# Swapping residues in an antibody against the SPT6 S1 motif domain

The target is the S1 motif domain of the Arabidopsis thaliana transcription elongation factor SPT6 homolog.

Target sequence: GRIVQASVRRLQNGRAICVLDSGLTGMLMKEDFSDDGRDIVDLADQLKEGDILTCKIKSIQKQRYQVFLICK

Starting antibody Fv, numbered sequentially along each chain: VH: QVQLVQSGAEVKKPGASVKVSCKAFGYTFTSSFIHWVRQAPGQGLEWVGWIYPKSGKTKYAQKFQGRVTMTRDTSISTAYMELSRLRSDDTAVYYCARLWSRVWTRQKEVWGQGTMVTVSS VL: DIQMTQSPSSVSASVGDRVTIACRASQDVDGYVNWYQQRPGKAPQLLIYAASFLQSGVPSRFSGSGSGTDFTLTINSLQPEDFATYYCQQNYKGIRTFGGGTKLEIK

Predicted complex (target, then binder):
């Protein structure tokens, strides 16, 4: 539930693959993203590689060394 | 240079409408929400609403629902806010702004210079 | 309909003082509270976003903290340029609400 910053590394198939300051991979699914007014359908319209997101950690996937992000 | 340039001051009578423009320079107009914020003389800041220029979708503060209409013309990178049935307590400086959002942590906010709207009989 | 209650409404202080300004939300806002500075006749400028993150170019004497409903802005070692009005703003679920403002005046 903490707010973290994540850098967008790649955009693919309705998700953004990010890296956190800790080095962990962060996954942002399109349904977990809304900016100011929500209803963002295409992540590529709003995001590009190198963008910094201010998101919450939604869940942790320890077996894959990654976290899911929520940015609403 | 990124900036938002607003139309000039307006003087209106109660019951009239006003339409304020906000022209964007130096960035992709359709990529960011445009917010409208007003400030009555000597008073605090009050959020009016936003428009997303790509889609034209809007959201308004409850207080202004039914009296405000936000539009845009993407061919000239300009957003508009129209406020109807004006009252004396609508006298304020109206700002347009590109505000911080969850995506824009490295970029500065951009505020227009403000448009004074005076409503008096 | 999230209310932001800001206190105090004004404060008098001297250069070098430490000032703390409080803001309370009427409900949990997930830490999405911003702080703005406004000088007379100018548009507001963002200082702090998401409760505690310092906007680029803002001096480190400014800091923010808080969670849940209670948030604070702290200015350490006031400088002459810091005498201005400060606003908190919540940005939860696409709606923005400003606090009533705190006018910081030179003593």
């Amino acid at each position: 539930g903490r707010i973290v910053q994540a850098s967008v590394r790649r955009l693919q198939n309705g998700r953004a693959i990010c890296v956190l300051d800790s080095g962990l991979t962060g996954m942002l699914m399109k349904e977990d993203f809304s900016d100011d007014g929500r209803d963002i359908v295409d992540l590529a319209d709003q995001l590009k590689e190198g963008d910094i997101l201010t998101c919450k950690i939604k869940s942790i996937q320890k077996q894959r060394y990654q976290v899911f992000l929520i940015c609403k | 240079q990124v900036q938002l340039v607003q139309s000039g001051a307006e003087v209106k009578k109660p019951g009239a409408s006003v339409k304020v423009s906000c022209k964007a320079f130096g960035y992709t107009f359709t990529s960011s929400f445009i917010h409208w914020v007003r400030q009555a003389p000597g008073q605090g800041l009050e959020w009016v609403g936003w428009i997303y220029p790509k889609s034209g979708k809007t959201k308004y503060a409850q207080k202004f629902q039914g009296r405000v209409t936000m539009t845009r013309d993407t061919s000239i990178s300009t957003a508009y806010m129209e406020l109807s049935r004006l009252r004396s307590d609508d006298t304020a400086v109206y700002y347009c702004a590109r505000l911080w959002s969850r995506v824009w942590t490295r970029q500065k906010e951009v505020w227009g210079q403000g448009t004074m709207v005076t409503v008096s009989s | 309909d999230i209310q932001m209650t800001q206190s105090p409404s004004s404060v008098s202080a001297s250069v070098g003082d430490r000032v703390t300004i409080a803001c309370r939300a009427s409900q949990d806002v997930d830490g999405y509270v911003n702080w703005y500075q406004q000088r007379p006749g100018k548009a507001p400028q963002l200082l702090i976003y998401a409760a505690s993150f310092l906007q680029s170019g803002v001096p480190s004497r400014f800091s923010g903290s808080g969670s849940g409903t209670d948030f604070t802005l702290t200015i350490n070692s006031l400088q002459p340029e810091d005498f201005a009005t400060y606003y908190c703003q919540q940005n939860y679920k696409g709606i923005r609400t400003f606090g009533g403002g705190t006018k910081l005046e030179i003593k």

Every structure and every change in binding described here comes from computation, not experiment.

1. What happens when heavy-chain His35 to Arg in CDR-H1 is paired with light-chain Phe53 to Asn in CDR-L2? The variant underperforms in silico, so the starting design remains the incumbent. His35 hydrogen-bonds to target Asp36, and Phe53 rests against target Ile3 and Gln5. The variant cannot be placed reliably on the target, and neither swap can be singled out.

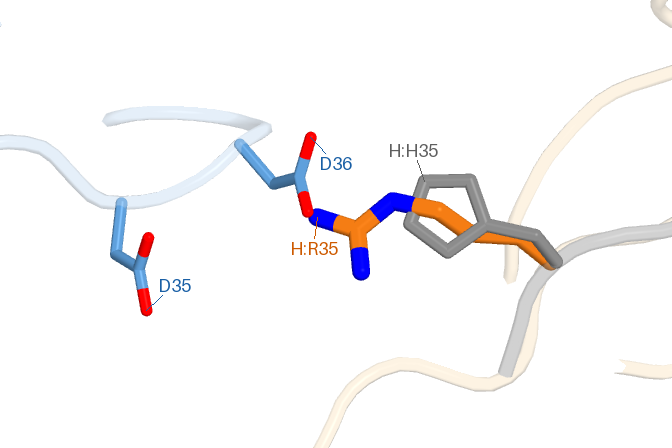
Heavy-chain His35 to Arg is overlaid on the incumbent's pose, with the old side chain gray, the new one orange, and target Asp35 and Asp36 blue. Throughout, dashed lines are the polar contacts of just the one model drawn; only those that persist from model to model count as bonds in the text.

2. How does light-chain Phe53 to Thr fare alone? It comes out behind in the prediction. Its pose is uncertain, but threonine, like asparagine, probably offers target Ile3 and Gln5 less surface than the aromatic ring does.

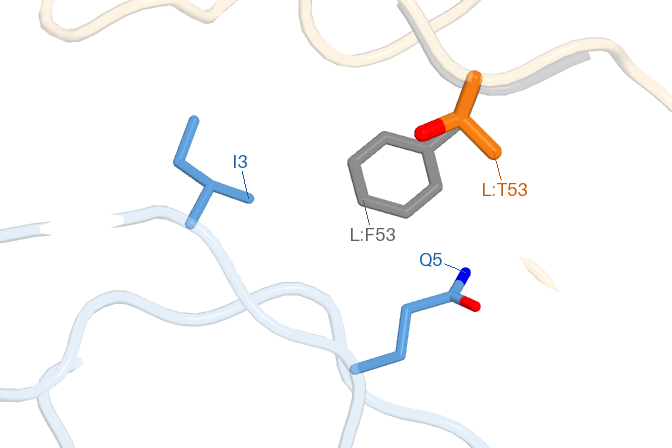
Light-chain Phe53 to Thr is overlaid on the incumbent's pose beside target Ile3 and Gln5.

3. What about heavy-chain Phe33 to Arg in CDR-H1 with light-chain Asp30 to Glu in CDR-L1? The prediction is about level, and the incumbent stays. Arg33 keeps the packing against target Asp35 and Asp36 and adds salt bridges, while Glu30 retains the salt bridge to target Lys56 but loses the packing. Hydrogen bonds from heavy-chain His35 and Ser101 to those aspartates disappear, perhaps offsetting the gains.

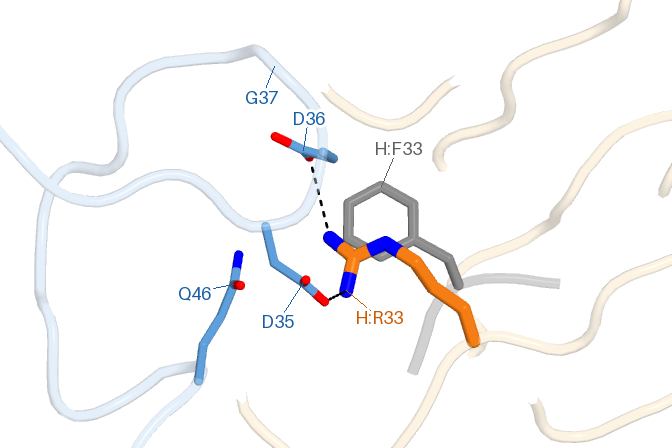
Heavy-chain Phe33 to Arg appears with target Asp35, Asp36, Gly37 and Gln46.

4. Does heavy-chain Ser31 to Gly, in CDR-H1, matter? The variant roughly ties in silico and is set aside. Neither residue makes lasting contact with the target here.

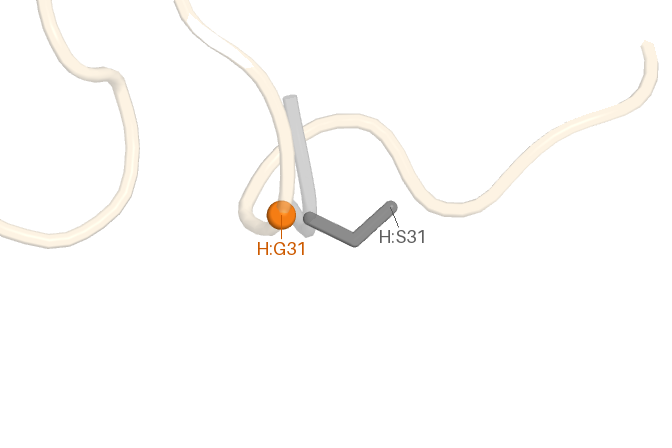
Heavy-chain Ser31 to Gly is shown with no target residue near enough to draw.

5. What does heavy-chain Val103 to Leu do in CDR-H3? The prediction hardly moves, so valine stays. Valine nestles against target Phe33, Asp35, Leu47 and Leu53, a mostly hydrophobic patch. Leucine keeps only Phe33 and Asp35, though a new backbone hydrogen bond between heavy-chain Thr105 and target Ile52 may compensate.

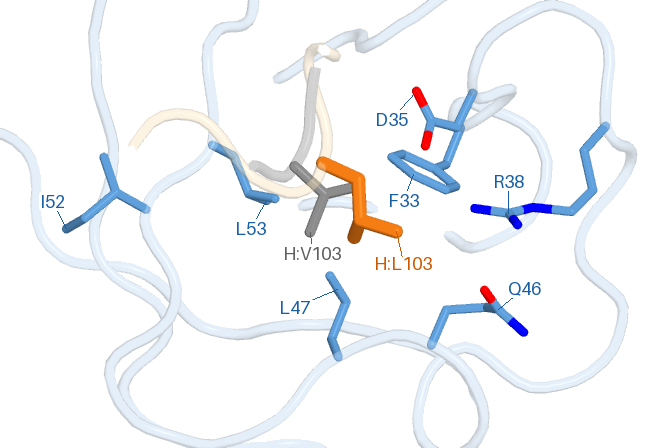
Heavy-chain Val103 to Leu sits among target residues including Phe33, Asp35, Leu47 and Leu53.

6. And light-chain Gly31 to Asp, in CDR-L1? This variant underperforms in silico and is dropped. Glycine only grazes target Ile3. A charge may be unwelcome beside that hydrophobic side chain, but without a dependable pose this is conjecture.

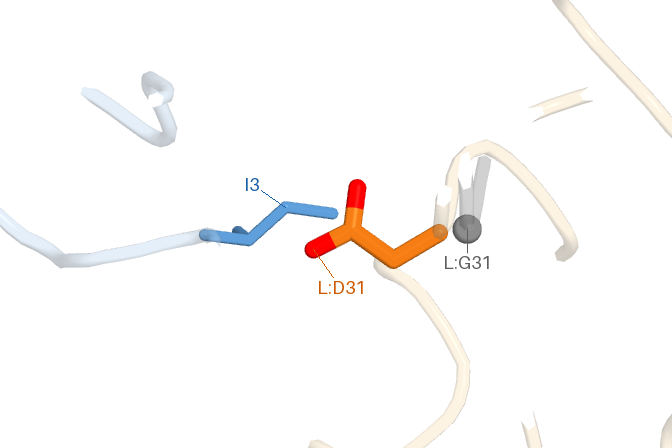
Light-chain Gly31 to Asp is overlaid on the incumbent's pose near target Ile3.

7. How do heavy-chain Trp104 to Leu and Thr105 to Ser fare together in CDR-H3? They finish about even in the prediction, and neither is kept. Trp104 has no stable contact in this incumbent, and leucine merely brushes target Ile52. Ser105 preserves threonine's contacts with Ile52 and adds hydrogen bonds there and to target Thr54, with no evident net benefit.

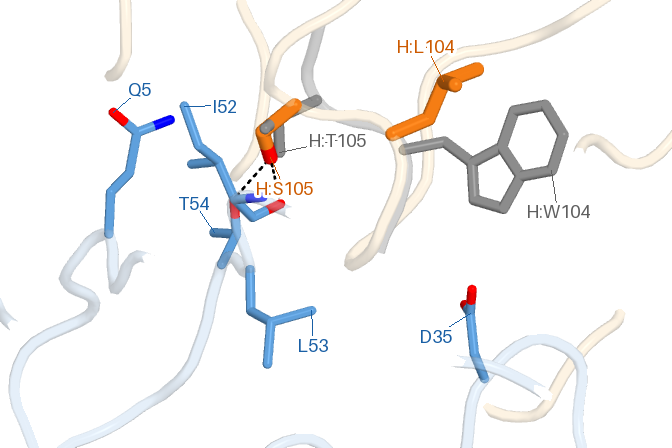
Heavy-chain Trp104 to Leu and Thr105 to Ser appear with target residues including Ile52, Leu53 and Thr54.

8. What comes of heavy-chain Phe33 to Ser? It outperforms in silico and becomes the incumbent. The ring lying against target Asp35 and Asp36 gives way to a serine that hydrogen-bonds to target Arg38. A small polar residue plausibly suits this highly charged loop better than a bulky hydrophobic one.

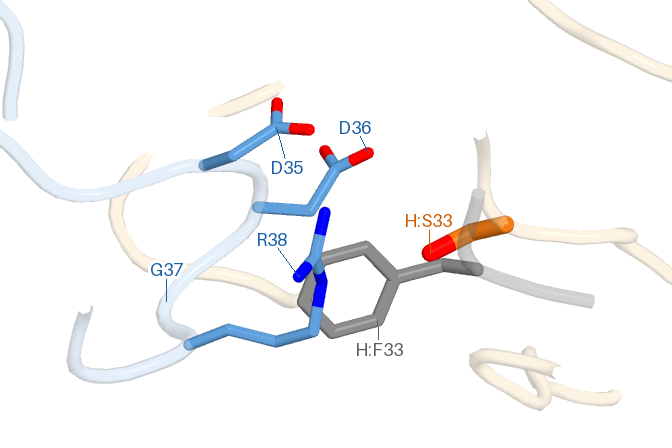
Heavy-chain Phe33 to Ser is shown beside target Asp35, Asp36, Gly37 and Arg38.

9. Does light-chain Asn91 to Gly, in CDR-L3, make a difference? It comes out behind in the prediction, so asparagine stays. A faint contact with target Asp36 vanishes, which seems too little to explain the result.

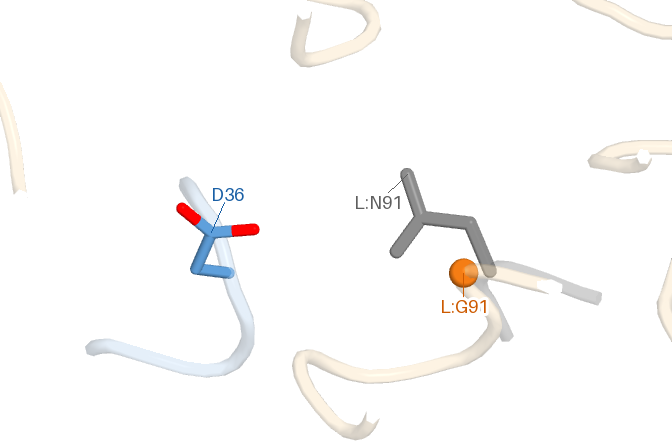
Light-chain Asn91 to Gly is drawn with target Asp36.

10. Where does heavy-chain Ser33 to Arg land? In silico it underperforms, and serine is retained. Arginine trades the hydrogen bond to target Arg38 for a salt bridge with target Asp35. Meanwhile, heavy-chain His35 and Trp50 lose their hydrogen bonds to target Asp36, and heavy-chain Lys57 ends up near the similarly charged Arg38. The long side chain may cost its neighbors more than its salt bridge repays.

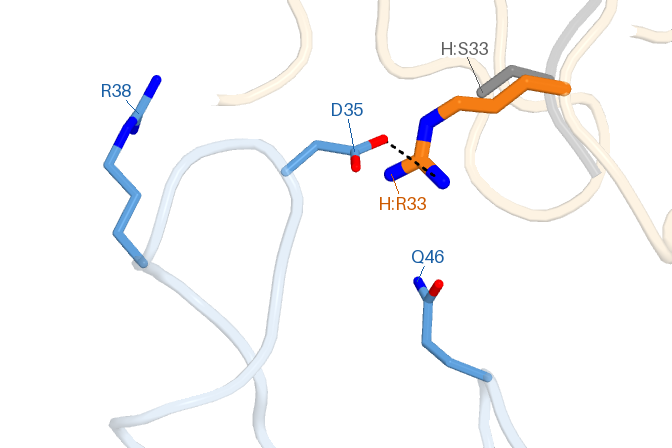
Heavy-chain Ser33 to Arg appears with target Asp35, Arg38 and Gln46.

11. What about heavy-chain Val103 to Pro? The prediction puts it behind the incumbent. Proline keeps target Phe33 and Leu53, exchanges Leu47 for Cys71, and gains a backbone hydrogen bond with Thr54. However, heavy-chain Ser33, His35 and Trp50 lose hydrogen bonds to the target's charged loop, suggesting that the rigid ring shifts how the antibody sits.

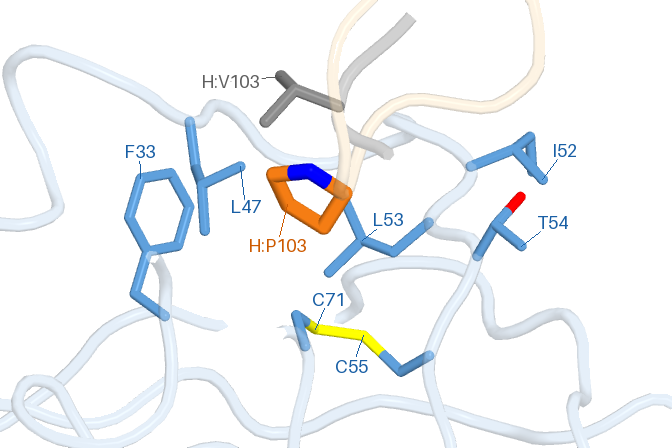
Heavy-chain Val103 to Pro sits among target residues including Phe33, Leu47, Leu53, Thr54 and Cys71.

12. How does heavy-chain Trp104 to Phe compare? It is about level in silico, so tryptophan remains. In this incumbent tryptophan only skims target Ile52, and phenylalanine makes no persistent contact, so little seems to be at stake.

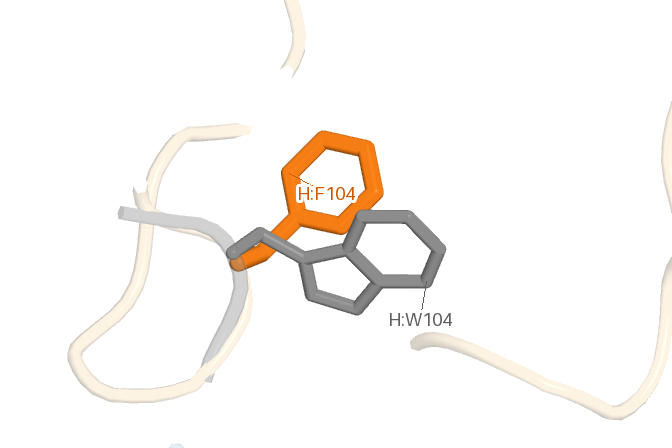
Heavy-chain Trp104 to Phe is shown with no target residue within drawing range.

13. What follows from heavy-chain Tyr52 to Glu in CDR-H2 plus heavy-chain Ser101 to Asp in CDR-H3? The pair comes out ahead in the prediction, and both are carried forward. Glu52 still lies against target Arg38, whose charge it complements, but loses tyrosine's hydrogen bond to target Gln46. Asp101 replaces serine's hydrogen bond to target Asp35 with one to the Asp36 backbone, and presses against both aspartates despite their like charge. Heavy-chain Ser31 also takes over from Ser33 in hydrogen-bonding to Arg38, through its backbone. The loop may fit better overall, but neither swap can claim the credit alone.

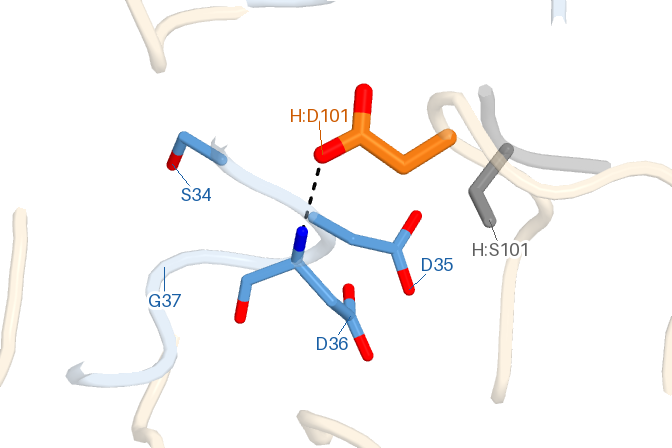
Heavy-chain Ser101 to Asp is shown with target Ser34, Asp35, Asp36 and Gly37.

14. What does heavy-chain Ser32 to Lys do in CDR-H1? It outperforms in silico and takes over as the incumbent. Serine scarcely reaches target Asp36 and Arg38, whereas lysine forms salt bridges with target Asp35 and Asp36. Its positive charge probably also eases the crowding of negative charges around heavy-chain Asp101.

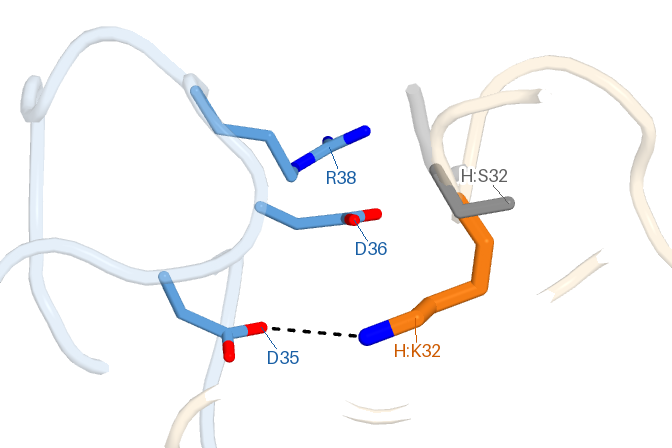
Heavy-chain Ser32 to Lys appears beside target Asp35, Asp36 and Arg38.

15. How does heavy-chain Trp104 to Gly fare? It comes out far behind in the prediction. In the current incumbent, Trp104 lies against target Thr54 and hydrogen-bonds to it, while its backbone pairs with target Ile52. Glycine keeps only the backbone bond, and heavy-chain Arg102 loses its hold on target Asp35. The earlier tolerance at position 104 probably reflects designs in which tryptophan is hardly engaged.

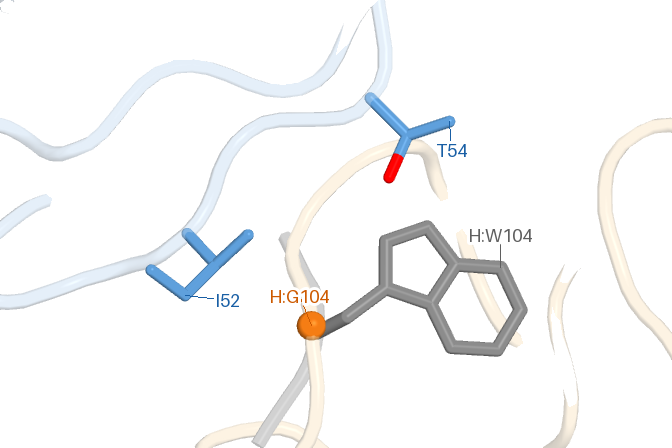
Heavy-chain Trp104 to Gly is drawn with target Ile52 and Thr54.

16. What if heavy-chain Trp104 to Met accompanies light-chain Gly31 to Tyr? The variant underperforms by a wide margin in silico, and the incumbent stands. Methionine retains the backbone bond to target Ile52 but loses target Thr54, while Tyr31 settles against target Ile3. The Thr54 loss echoes the previous variant, although the tyrosine could share the blame.

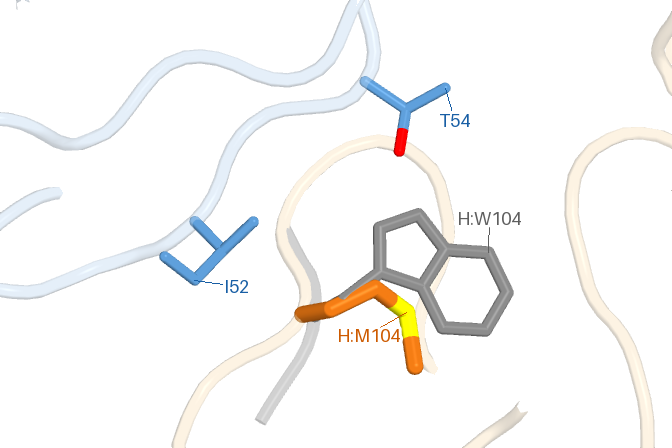
Heavy-chain Trp104 to Met is shown beside target Ile52 and Thr54.

17. And light-chain Tyr49 to Trp, in the framework? The prediction leaves it far behind, so tyrosine stays. Both rings touch target Thr54, but tryptophan loses the hydrogen bond to target Gln5, and heavy-chain Trp104 loses its own to Thr54. The larger ring, lacking a hydroxyl, may disturb a spot where both chains meet the target.

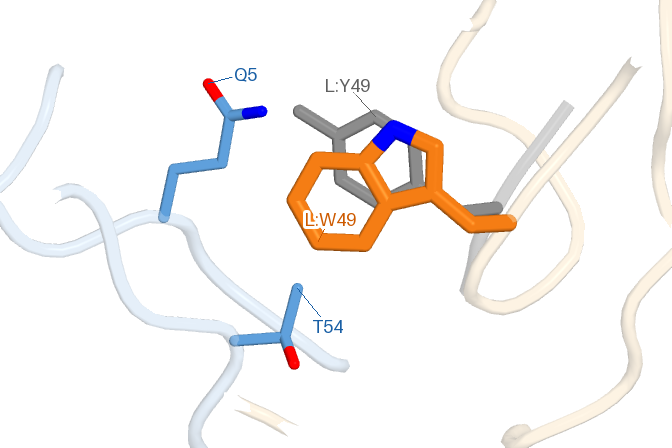
Light-chain Tyr49 to Trp appears with target Gln5 and Thr54.

The best design overall is variant 14, carrying heavy-chain Ser32 to Lys, Phe33 to Ser, Tyr52 to Glu and Ser101 to Asp. It comes out far ahead of the start in the prediction, with a confidently modelled interface.

Final sequence: VH: QVQLVQSGAEVKKPGASVKVSCKAFGYTFTSKSIHWVRQAPGQGLEWVGWIEPKSGKTKYAQKFQGRVTMTRDTSISTAYMELSRLRSDDTAVYYCARLWDRVWTRQKEVWGQGTMVTVSS VL: DIQMTQSPSSVSASVGDRVTIACRASQDVDGYVNWYQQRPGKAPQLLIYAASFLQSGVPSRFSGSGSGTDFTLTINSLQPEDFATYYCQQNYKGIRTFGGGTKLEIK

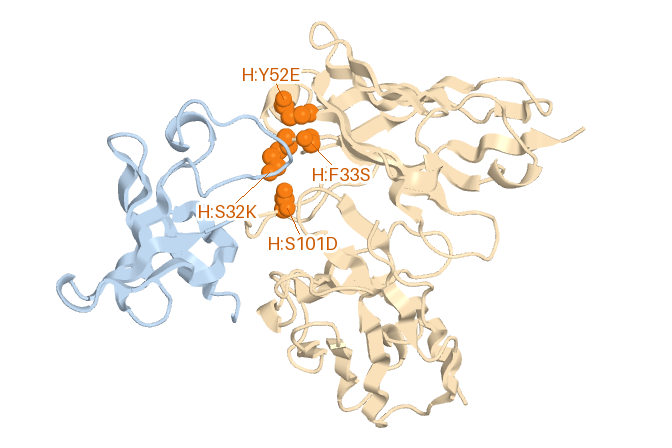
The final complex shows the target in pale blue and the antibody in pale orange, with side chains that differ from the start as orange spheres.

Along the target's charged loop from Asp35 to Asp39, the predictions favor well-placed polar partners. On the heavy chain, that means lysine at 32 for target Asp35 and Asp36, and a small serine at 33 in preference to phenylalanine or arginine. Heavy-chain Glu52, which ends up in a salt bridge with target Arg38, and Asp101 are supported only as a pair.

Around the target's strands, the predictions favor backbone hydrogen bonds from CDR-H3, reinforced by hydrophobic and aromatic packing. Heavy-chain position 103 suits valine or leucine against target Phe33, and 104 suits tryptophan once it engages target Thr54. On the light chain, they favor Tyr49 for its hydrogen bond to target Gln5 and aromatic Phe53 against target Ile3, while an acid at 30 maintains the salt bridge to target Lys56.

They disfavor proline at heavy-chain 103, removal of an engaged Trp104, and, on the light chain, aspartate at 31, tryptophan at 49, threonine at 53 and glycine at 91. A new contact appears to be worth only as much as remains after its neighbors have adjusted.